Designing a minibinder against a tropomyosin-2-like protein

The target was a tropomyosin-2-like protein, or possibly one domain of it, from Aegilops tauschii subsp. strangulata. Its site ran along a helix and into the loops and helical segments near the C terminus.

Target sequence: MSTFLLLMRESSVAAAANAAAVEEMDQKLKLSNKELDLVNKRLDEAQVAAAKVEGLREALKKAEAEAATKNTAAEKVVAELEKAKLAAEQHEARVTEVQVELQEAAEKLEALEKGQEEQPSRLSKAEKELQEARTDVQGVWEELRQVAQIANGVFAELPKNVAAAARHYATLEEDSTERLFWS

Starting binder, 70 residues with two helices: KLDEIEKEVKELKAEKRVPKRKIDKIFELMRAFRDLMKEAADNPDDDDDEIEEMNEELEELREQFQEVIA

Predicted starting complex, target first:
Amino acid sequence: MSTFLLLMRESSVAAAANAAAVEEMDQKLKLSNKELDLVNKRLDEAQVAAAKVEGLREALKKAEAEAATKNTAAEKVVAELEKAKLAAEQHEARVTEVQVELQEAAEKLEALEKGQEEQPSRLSKAEKELQEARTDVQGVWEELRQVAQIANGVFAELPKNVAAAARHYATLEEDSTERLFWS
Amino acid sequence: KLDEIEKEVKELKAEKRVPKRKIDKIFELMRAFRDLMKEAADNPDDDDDEIEEMNEELEELREQFQEVIA
Repeated sequence: MSTFLLLMRESSVAAAANAAAVEEMDQKLKLSNKELDLVNKRLDEAQVAAAKVEGLREALKKAEAEAATKNTAAEKVVAELEKAKLAAEQHEARVTEVQVELQEAAEKLEALEKGQEEQPSRLSKAEKELQEARTDVQGVWEELRQVAQIANGVFAELPKNVAAAARHYATLEEDSTERLFWS
Repeated sequence: KLDEIEKEVKELKAEKRVPKRKIDKIFELMRAFRDLMKEAADNPDDDDDEIEEMNEELEELREQFQEVIA
């Protein structure tokens, strides 16, 4: 009788120990699964953050490309304006010089007419001055054509966005021009 | 004979006035453009209505230029 009771008690103690070990292993499994869920949640958050960073990187790249395009367009406008300004100054100076020469020629012709002259040398001189006046008129019409062509390039090619063009125009040196355009 | 030469010089003087006046107008339009660009640069914080007004002025300068060269 007592040997049978000892075997039953030892078997019961072993069963209780196995049950405790299974319970401890089950608790460790639950903790491990909870940690896996947390890791998966953090992985998902990292993936969302990475996608957001990639979206911002693409937006920055597009903004940089747009800025470069606008800068190039403005530089072209500034270069064309400087070229037109120099050409206009040269043409204005030539027009002023021709106006003075024409005034002087007209005064000489008036003086010659007031004299009672039949001399061939007066006629020959007046004819030369007339030919020079004809050449000057042709020159002024050609200068108008050149000035109009330069200005047409400026006005026809201007961007409709005044703000973009003006930002780059502001870097132009004003003091390099002693003529009326920039002083 | 001198009368004929005097008449041609006078006609050439009058003929020169047309291209000279057109050249002067082109310079006037380019100065107006310069002034508009300076105003736009001095006011970078202008709202959309002010920018639209300046764009209308720019288009008016283009129209006046086309009228000069017509």

Nothing was measured: all structures were predicted, and every binding outcome was inferred from them. Below, residues numbered up to 70 are the binder's, and higher numbers are the target's. The starting design was the initial running best.

The first candidate, Glu6Arg + Ile23Trp, was inferior by the score. Ile23 had rested against the target's Leu144, while Glu6 had no lasting contact. The candidate could not be placed reliably, so its new contacts were unknown.

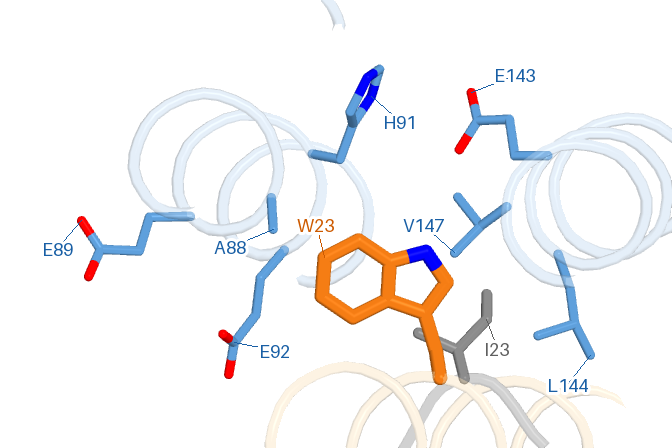
Ile23Trp near the target's Glu143, Leu144 and Val147, with the old side chain gray, the new one orange and target residues blue. The close-ups each come from a single predicted structure, whose polar contacts are dashed; the discussion ignores those that don't recur across predictions.

Predicted affinity also fell with Glu6Thr + Val9Ile + Ile23Trp. Val9 had only grazed the target's Leu130, and the new pose was again uncertain. The shared tryptophan may have been too bulky beside Leu144, although both candidates also changed position 6.

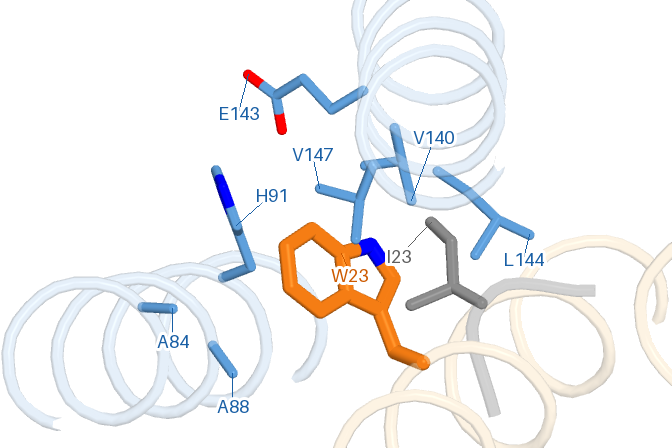
Ile23Trp with the target's Val140, Glu143, Leu144 and Val147.

With Ile5Met + Glu15Gly + Lys22Arg, computed binding went down. Met5 reached the target's Leu123 and Glu127 but left Leu130, and Arg22 stayed on Leu144. Gly15 gave up the contact with Val137 and may also have loosened the first helix, since glycine favors flexibility.

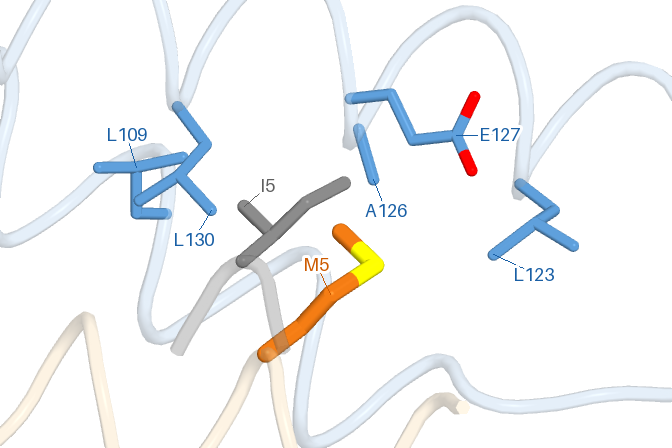
Ile5Met among the target's Leu123, Ala126, Glu127 and Leu130.

Leu2Val + Glu8Arg + Arg34Val left predicted affinity about level. Val2 met the target's Glu113, and Val34 lay against Leu81 instead of Trp182. Arg8 turned a salt bridge with Arg134 into a meeting of like charges, so that bridge appeared dispensable, unless other changes compensated.

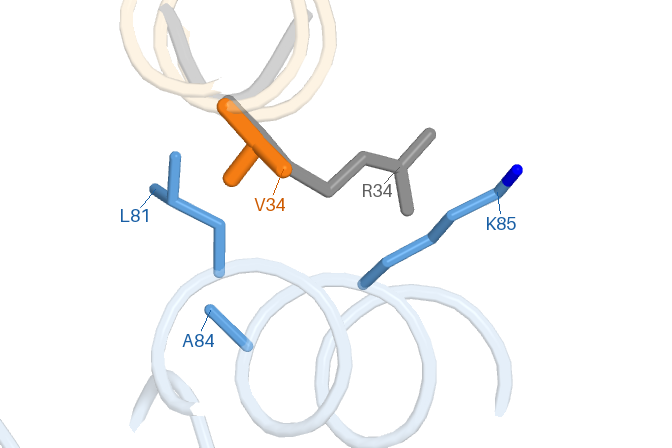
Arg34Val near the target's Leu81, Ala84 and Lys85, with the old binder laid onto the new pose.

The score hardly moved for Ile5Val + Lys20Leu + Asn55Gly. Val5 still covered the target's Ala126 and Leu130, and Leu20 settled against Gln99 and Val140. Gly55 lost a hydrogen bond to the Val162 backbone, a loss that the added packing may have offset.

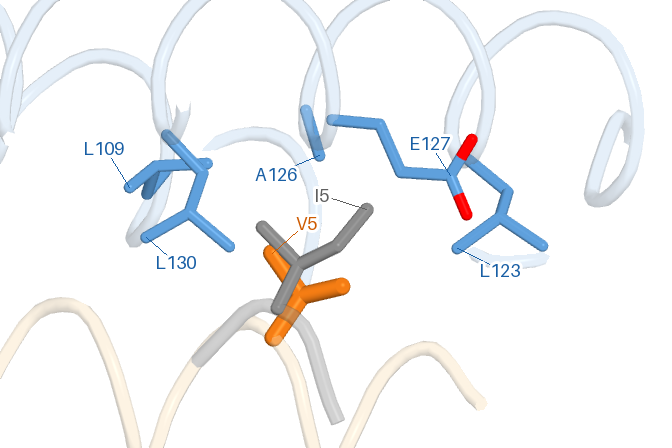
Ile5Val beside the target's Ala126 and Leu130.

Lys13Phe + Arg62Gln sent computed binding sharply down, and no dependable pose emerged. Lys13 had made no regular contact, whereas Arg62 had both lain against the target's Phe155 and hydrogen-bonded to its backbone. The shorter, uncharged glutamine plausibly could not do both jobs.

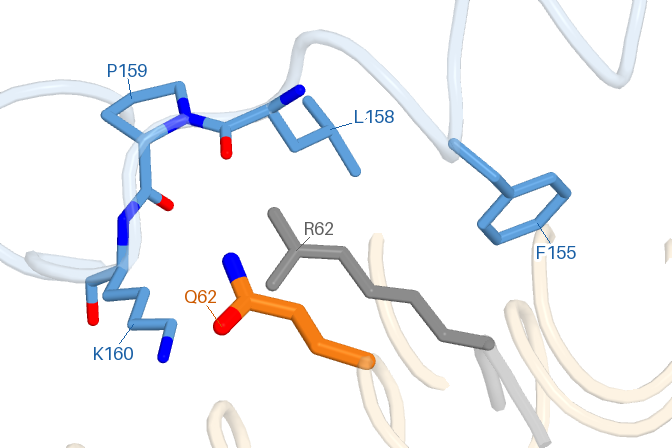
Arg62Gln near the target's Phe155, Leu158 and Pro159, with the variant laid onto the earlier pose.

Glu15Tyr + Leu29Ile + Phe65Arg was far inferior by the score, with its placement unresolved. Glu15 had touched the target's Val137, and Leu29 had brushed Phe155. Phe65 had covered Ala148, Ala151, Asn152 and Phe155, so putting a charge on this mostly nonpolar patch was a likely cause.

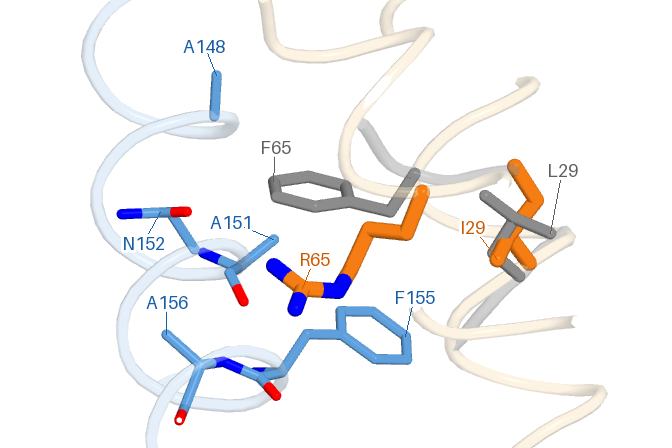
Phe65Arg + Leu29Ile around the target's Ala151, Asn152 and Phe155, with the variant laid onto the earlier pose.

For Met37Leu + Arg62Tyr, predicted affinity fell steeply. Met37 had sat on the target's Ala165 and Ala166, and no trustworthy pose showed what replaced this contact. A second large drop on changing Arg62 cast suspicion on that position.

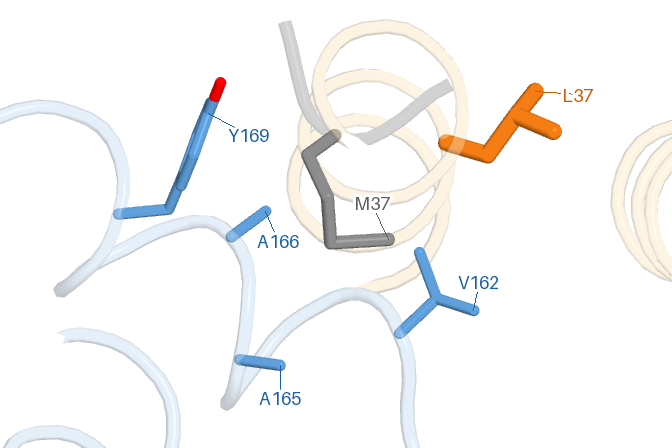
Met37Leu near the target's Ala165 and Ala166, with the variant laid onto the earlier pose.

Lys1Gly + Phe27His raised predicted affinity and became the running best. Gly1 gave up the target's Leu123, and His27 only skimmed Phe181, where phenylalanine had engaged Ala88, Glu92 and Phe181. These lost contacts did not explain the gain. Both edits were carried forward, and Arg62 now bonded to the backbone of Leu158 and Pro159.

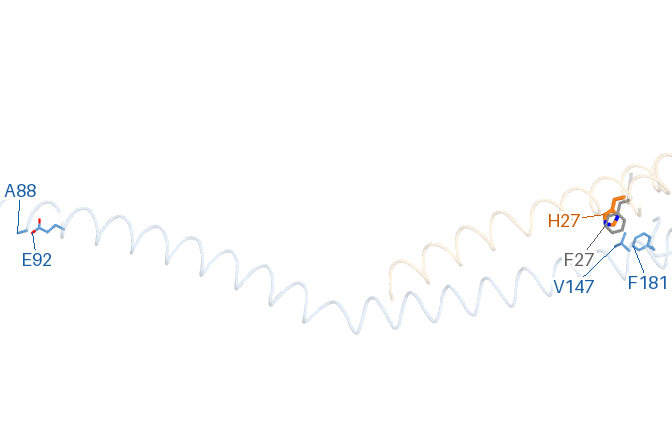
Phe27His among the target's Ala88, Glu92 and Phe181.

Computed binding went far down with Glu8Gln + Met37Leu + Arg62Tyr. Gln8 replaced the salt bridge to the target's Arg134 with a hydrogen bond, and Leu37 met Ala165 and Ala166 only loosely. Tyr62 leaned on Phe155 and Lys160 but lacked arginine's bonds to the loop backbone.

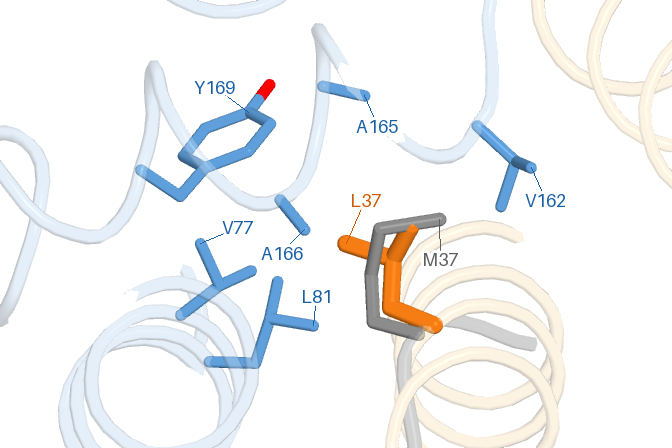
Met37Leu near the target's Val162, Ala165 and Ala166, with the old binder laid onto the new pose.

Glu8Gln + Met37Leu + Leu58Gln was roughly even with the running best by the score. Gln8 held the target's Leu130 and Arg134 only lightly, and Leu37 kept Ala165. Gln58 stayed on Val162 while trading Leu158 for Lys160, suggesting that this loop could accept a polar neighbor.

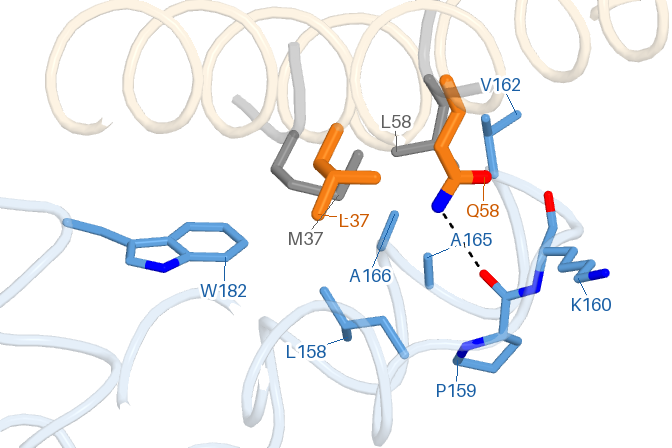
Met37Leu + Leu58Gln with the target's Lys160, Val162 and Ala165.

Met30Leu + Asn55Trp + Phe65Thr brought a large fall in predicted affinity. Leu30 lost the target's Val154 and Trp182, and the small Thr65 retained only Phe155. Trp55 spread across Leu158 to Val162 but made no backbone hydrogen bond. Broad loop coverage apparently could not make up for these losses.

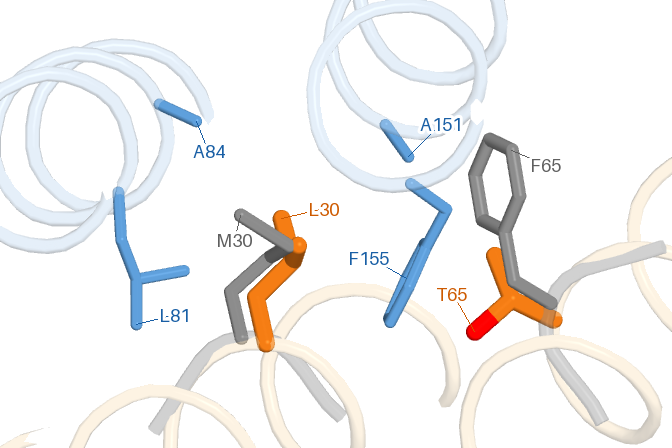
Met30Leu + Phe65Thr near the target's Ala151 and Phe155, with the old binder laid onto the new pose.

Met37Gln + Leu58Met proved inferior by the score. Met58 exchanged the target's Leu158 for Ala165, and Gln37 made only glancing contact with Ala165 and Ala166. An amide was probably a poor partner for these alanine methyl groups.

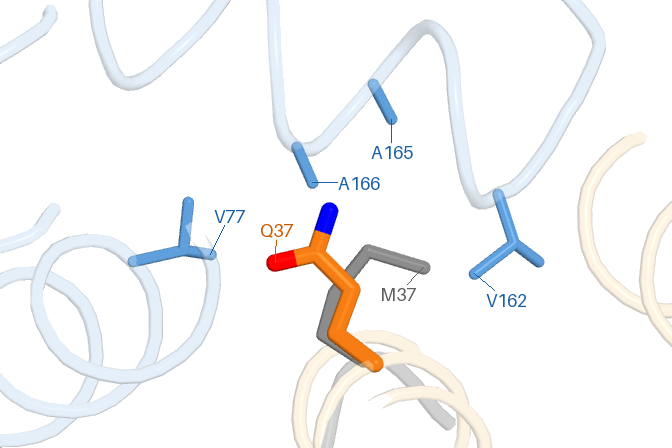
Met37Gln beside the target's Ala165 and Ala166, with the old binder laid onto the new pose.

With Glu8Gln + Met37Leu, computed binding was essentially unchanged. Gln8 again sat loosely by the target's Arg134, while Leu37 covered Ala165, Ala166 and Tyr169. This pair gave a useful comparison: adding Leu58Gln to it had made little difference, whereas adding Arg62Tyr had caused a large predicted loss.

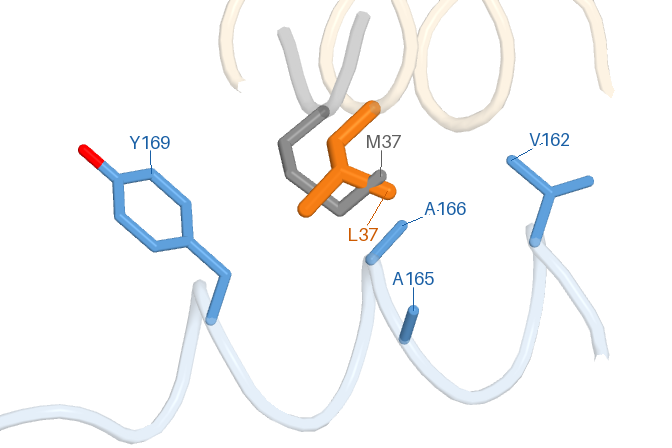
Met37Leu with the target's Ala165, Ala166 and Tyr169.

Predicted affinity fell for Glu6Pro + Arg34Ala + Leu36Ala. The alanines gave up a faint contact with the target's Trp182 and a firmer one with Val162, respectively. Pro6 reached Leu109, but proline lacks a backbone NH and may have disturbed the helix.

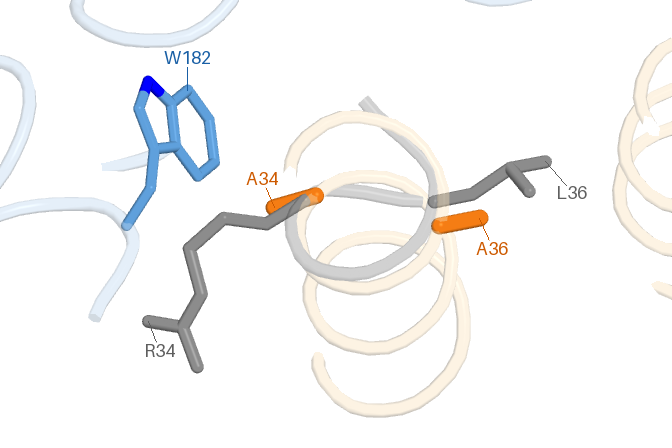
Arg34Ala + Leu36Ala near the target's Trp182, with the old binder laid onto the new pose.

Phe33Tyr + Leu61Ile lowered computed binding. Ile61 pressed more firmly on the target's Phe155, but Tyr33 lost Val154 and Tyr169 while picking up Trp182. Its added hydroxyl may have suited this hydrophobic cluster poorly.

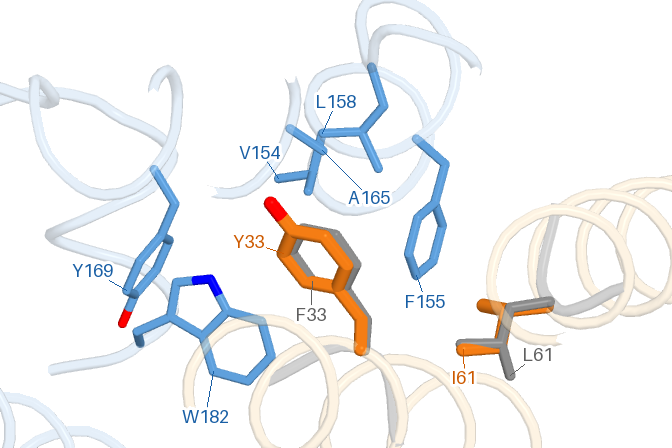
Phe33Tyr + Leu61Ile around the target's Val154, Phe155 and Tyr169, with the old binder laid onto the new pose.

Leu29Ile + Asn55Thr + Leu58Gln was superior by the score, and all three edits were kept. Ile29 firmed up a marginal contact with the target's Phe155, and Thr55 preserved the bond to the Val162 backbone. Gln58 retained leucine's packing on Leu158 and Val162 and added hydrogen bonds to the Pro159 and Lys160 backbone. Loops leave backbone groups free for such bonds, but Leu58Gln had been neutral earlier, so no single edit could be credited.

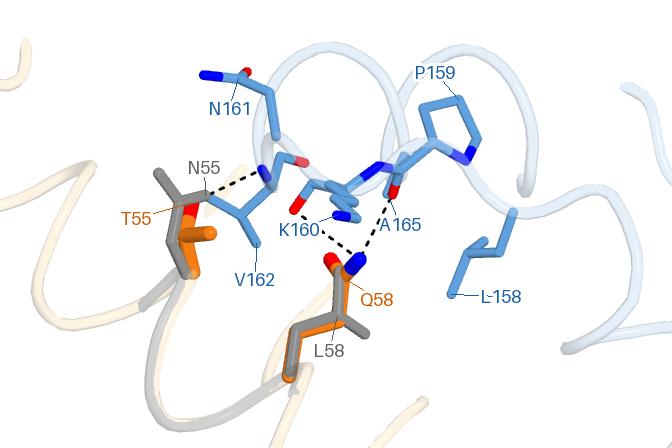
Leu58Gln + Asn55Thr along the target's Leu158 to Val162, with the old binder laid onto the new pose.

That candidate was the overall best, carrying Lys1Gly + Phe27His + Leu29Ile + Asn55Thr + Leu58Gln. Its predicted affinity was far above the starting design's, and its interface was modelled with confidence.

Final sequence: GLDEIEKEVKELKAEKRVPKRKIDKIHEIMRAFRDLMKEAADNPDDDDDEIEEMTEEQEELREQFQEVIA

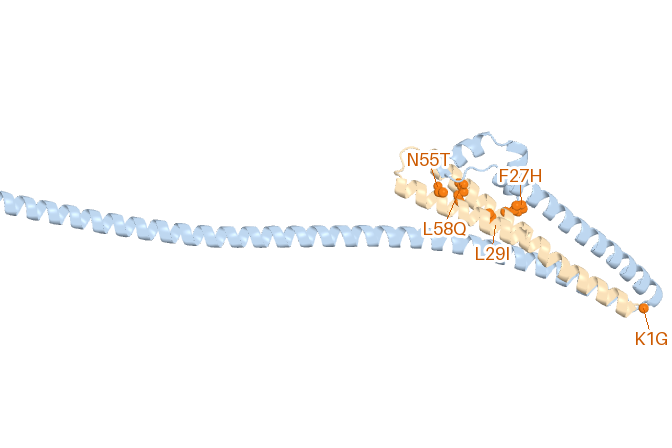
The final complex, with the target pale blue, the binder pale orange and side chains that differ from the start as orange spheres.

Overall, the predictions favored hydrophobic packing with backbone hydrogen bonds beside it. The binder's Ile5, Leu12, Pro19, Ile23 and Ile26 followed the target's helix from Ala126 to Ala148. Ile29, Met30, Phe33 and Phe65 surrounded Phe155, Leu36 met Val162, and methionine or leucine at 37 covered Ala165 and Ala166. Hydrogen-bonding side chains suited the target's backbone: His27 at Leu180, Thr55 at Val162, Gln58 at Pro159 and Lys160, and above all Arg62 at Phe155. The salt bridge from Glu8 seemed optional.

The predictions argued most clearly against replacing Arg62. On less certain evidence from combined edits, they also disfavored tryptophan at 23, polar groups at 33, 37 or 65, trimming Leu36, and proline at 6 or glycine at 15 in the first helix.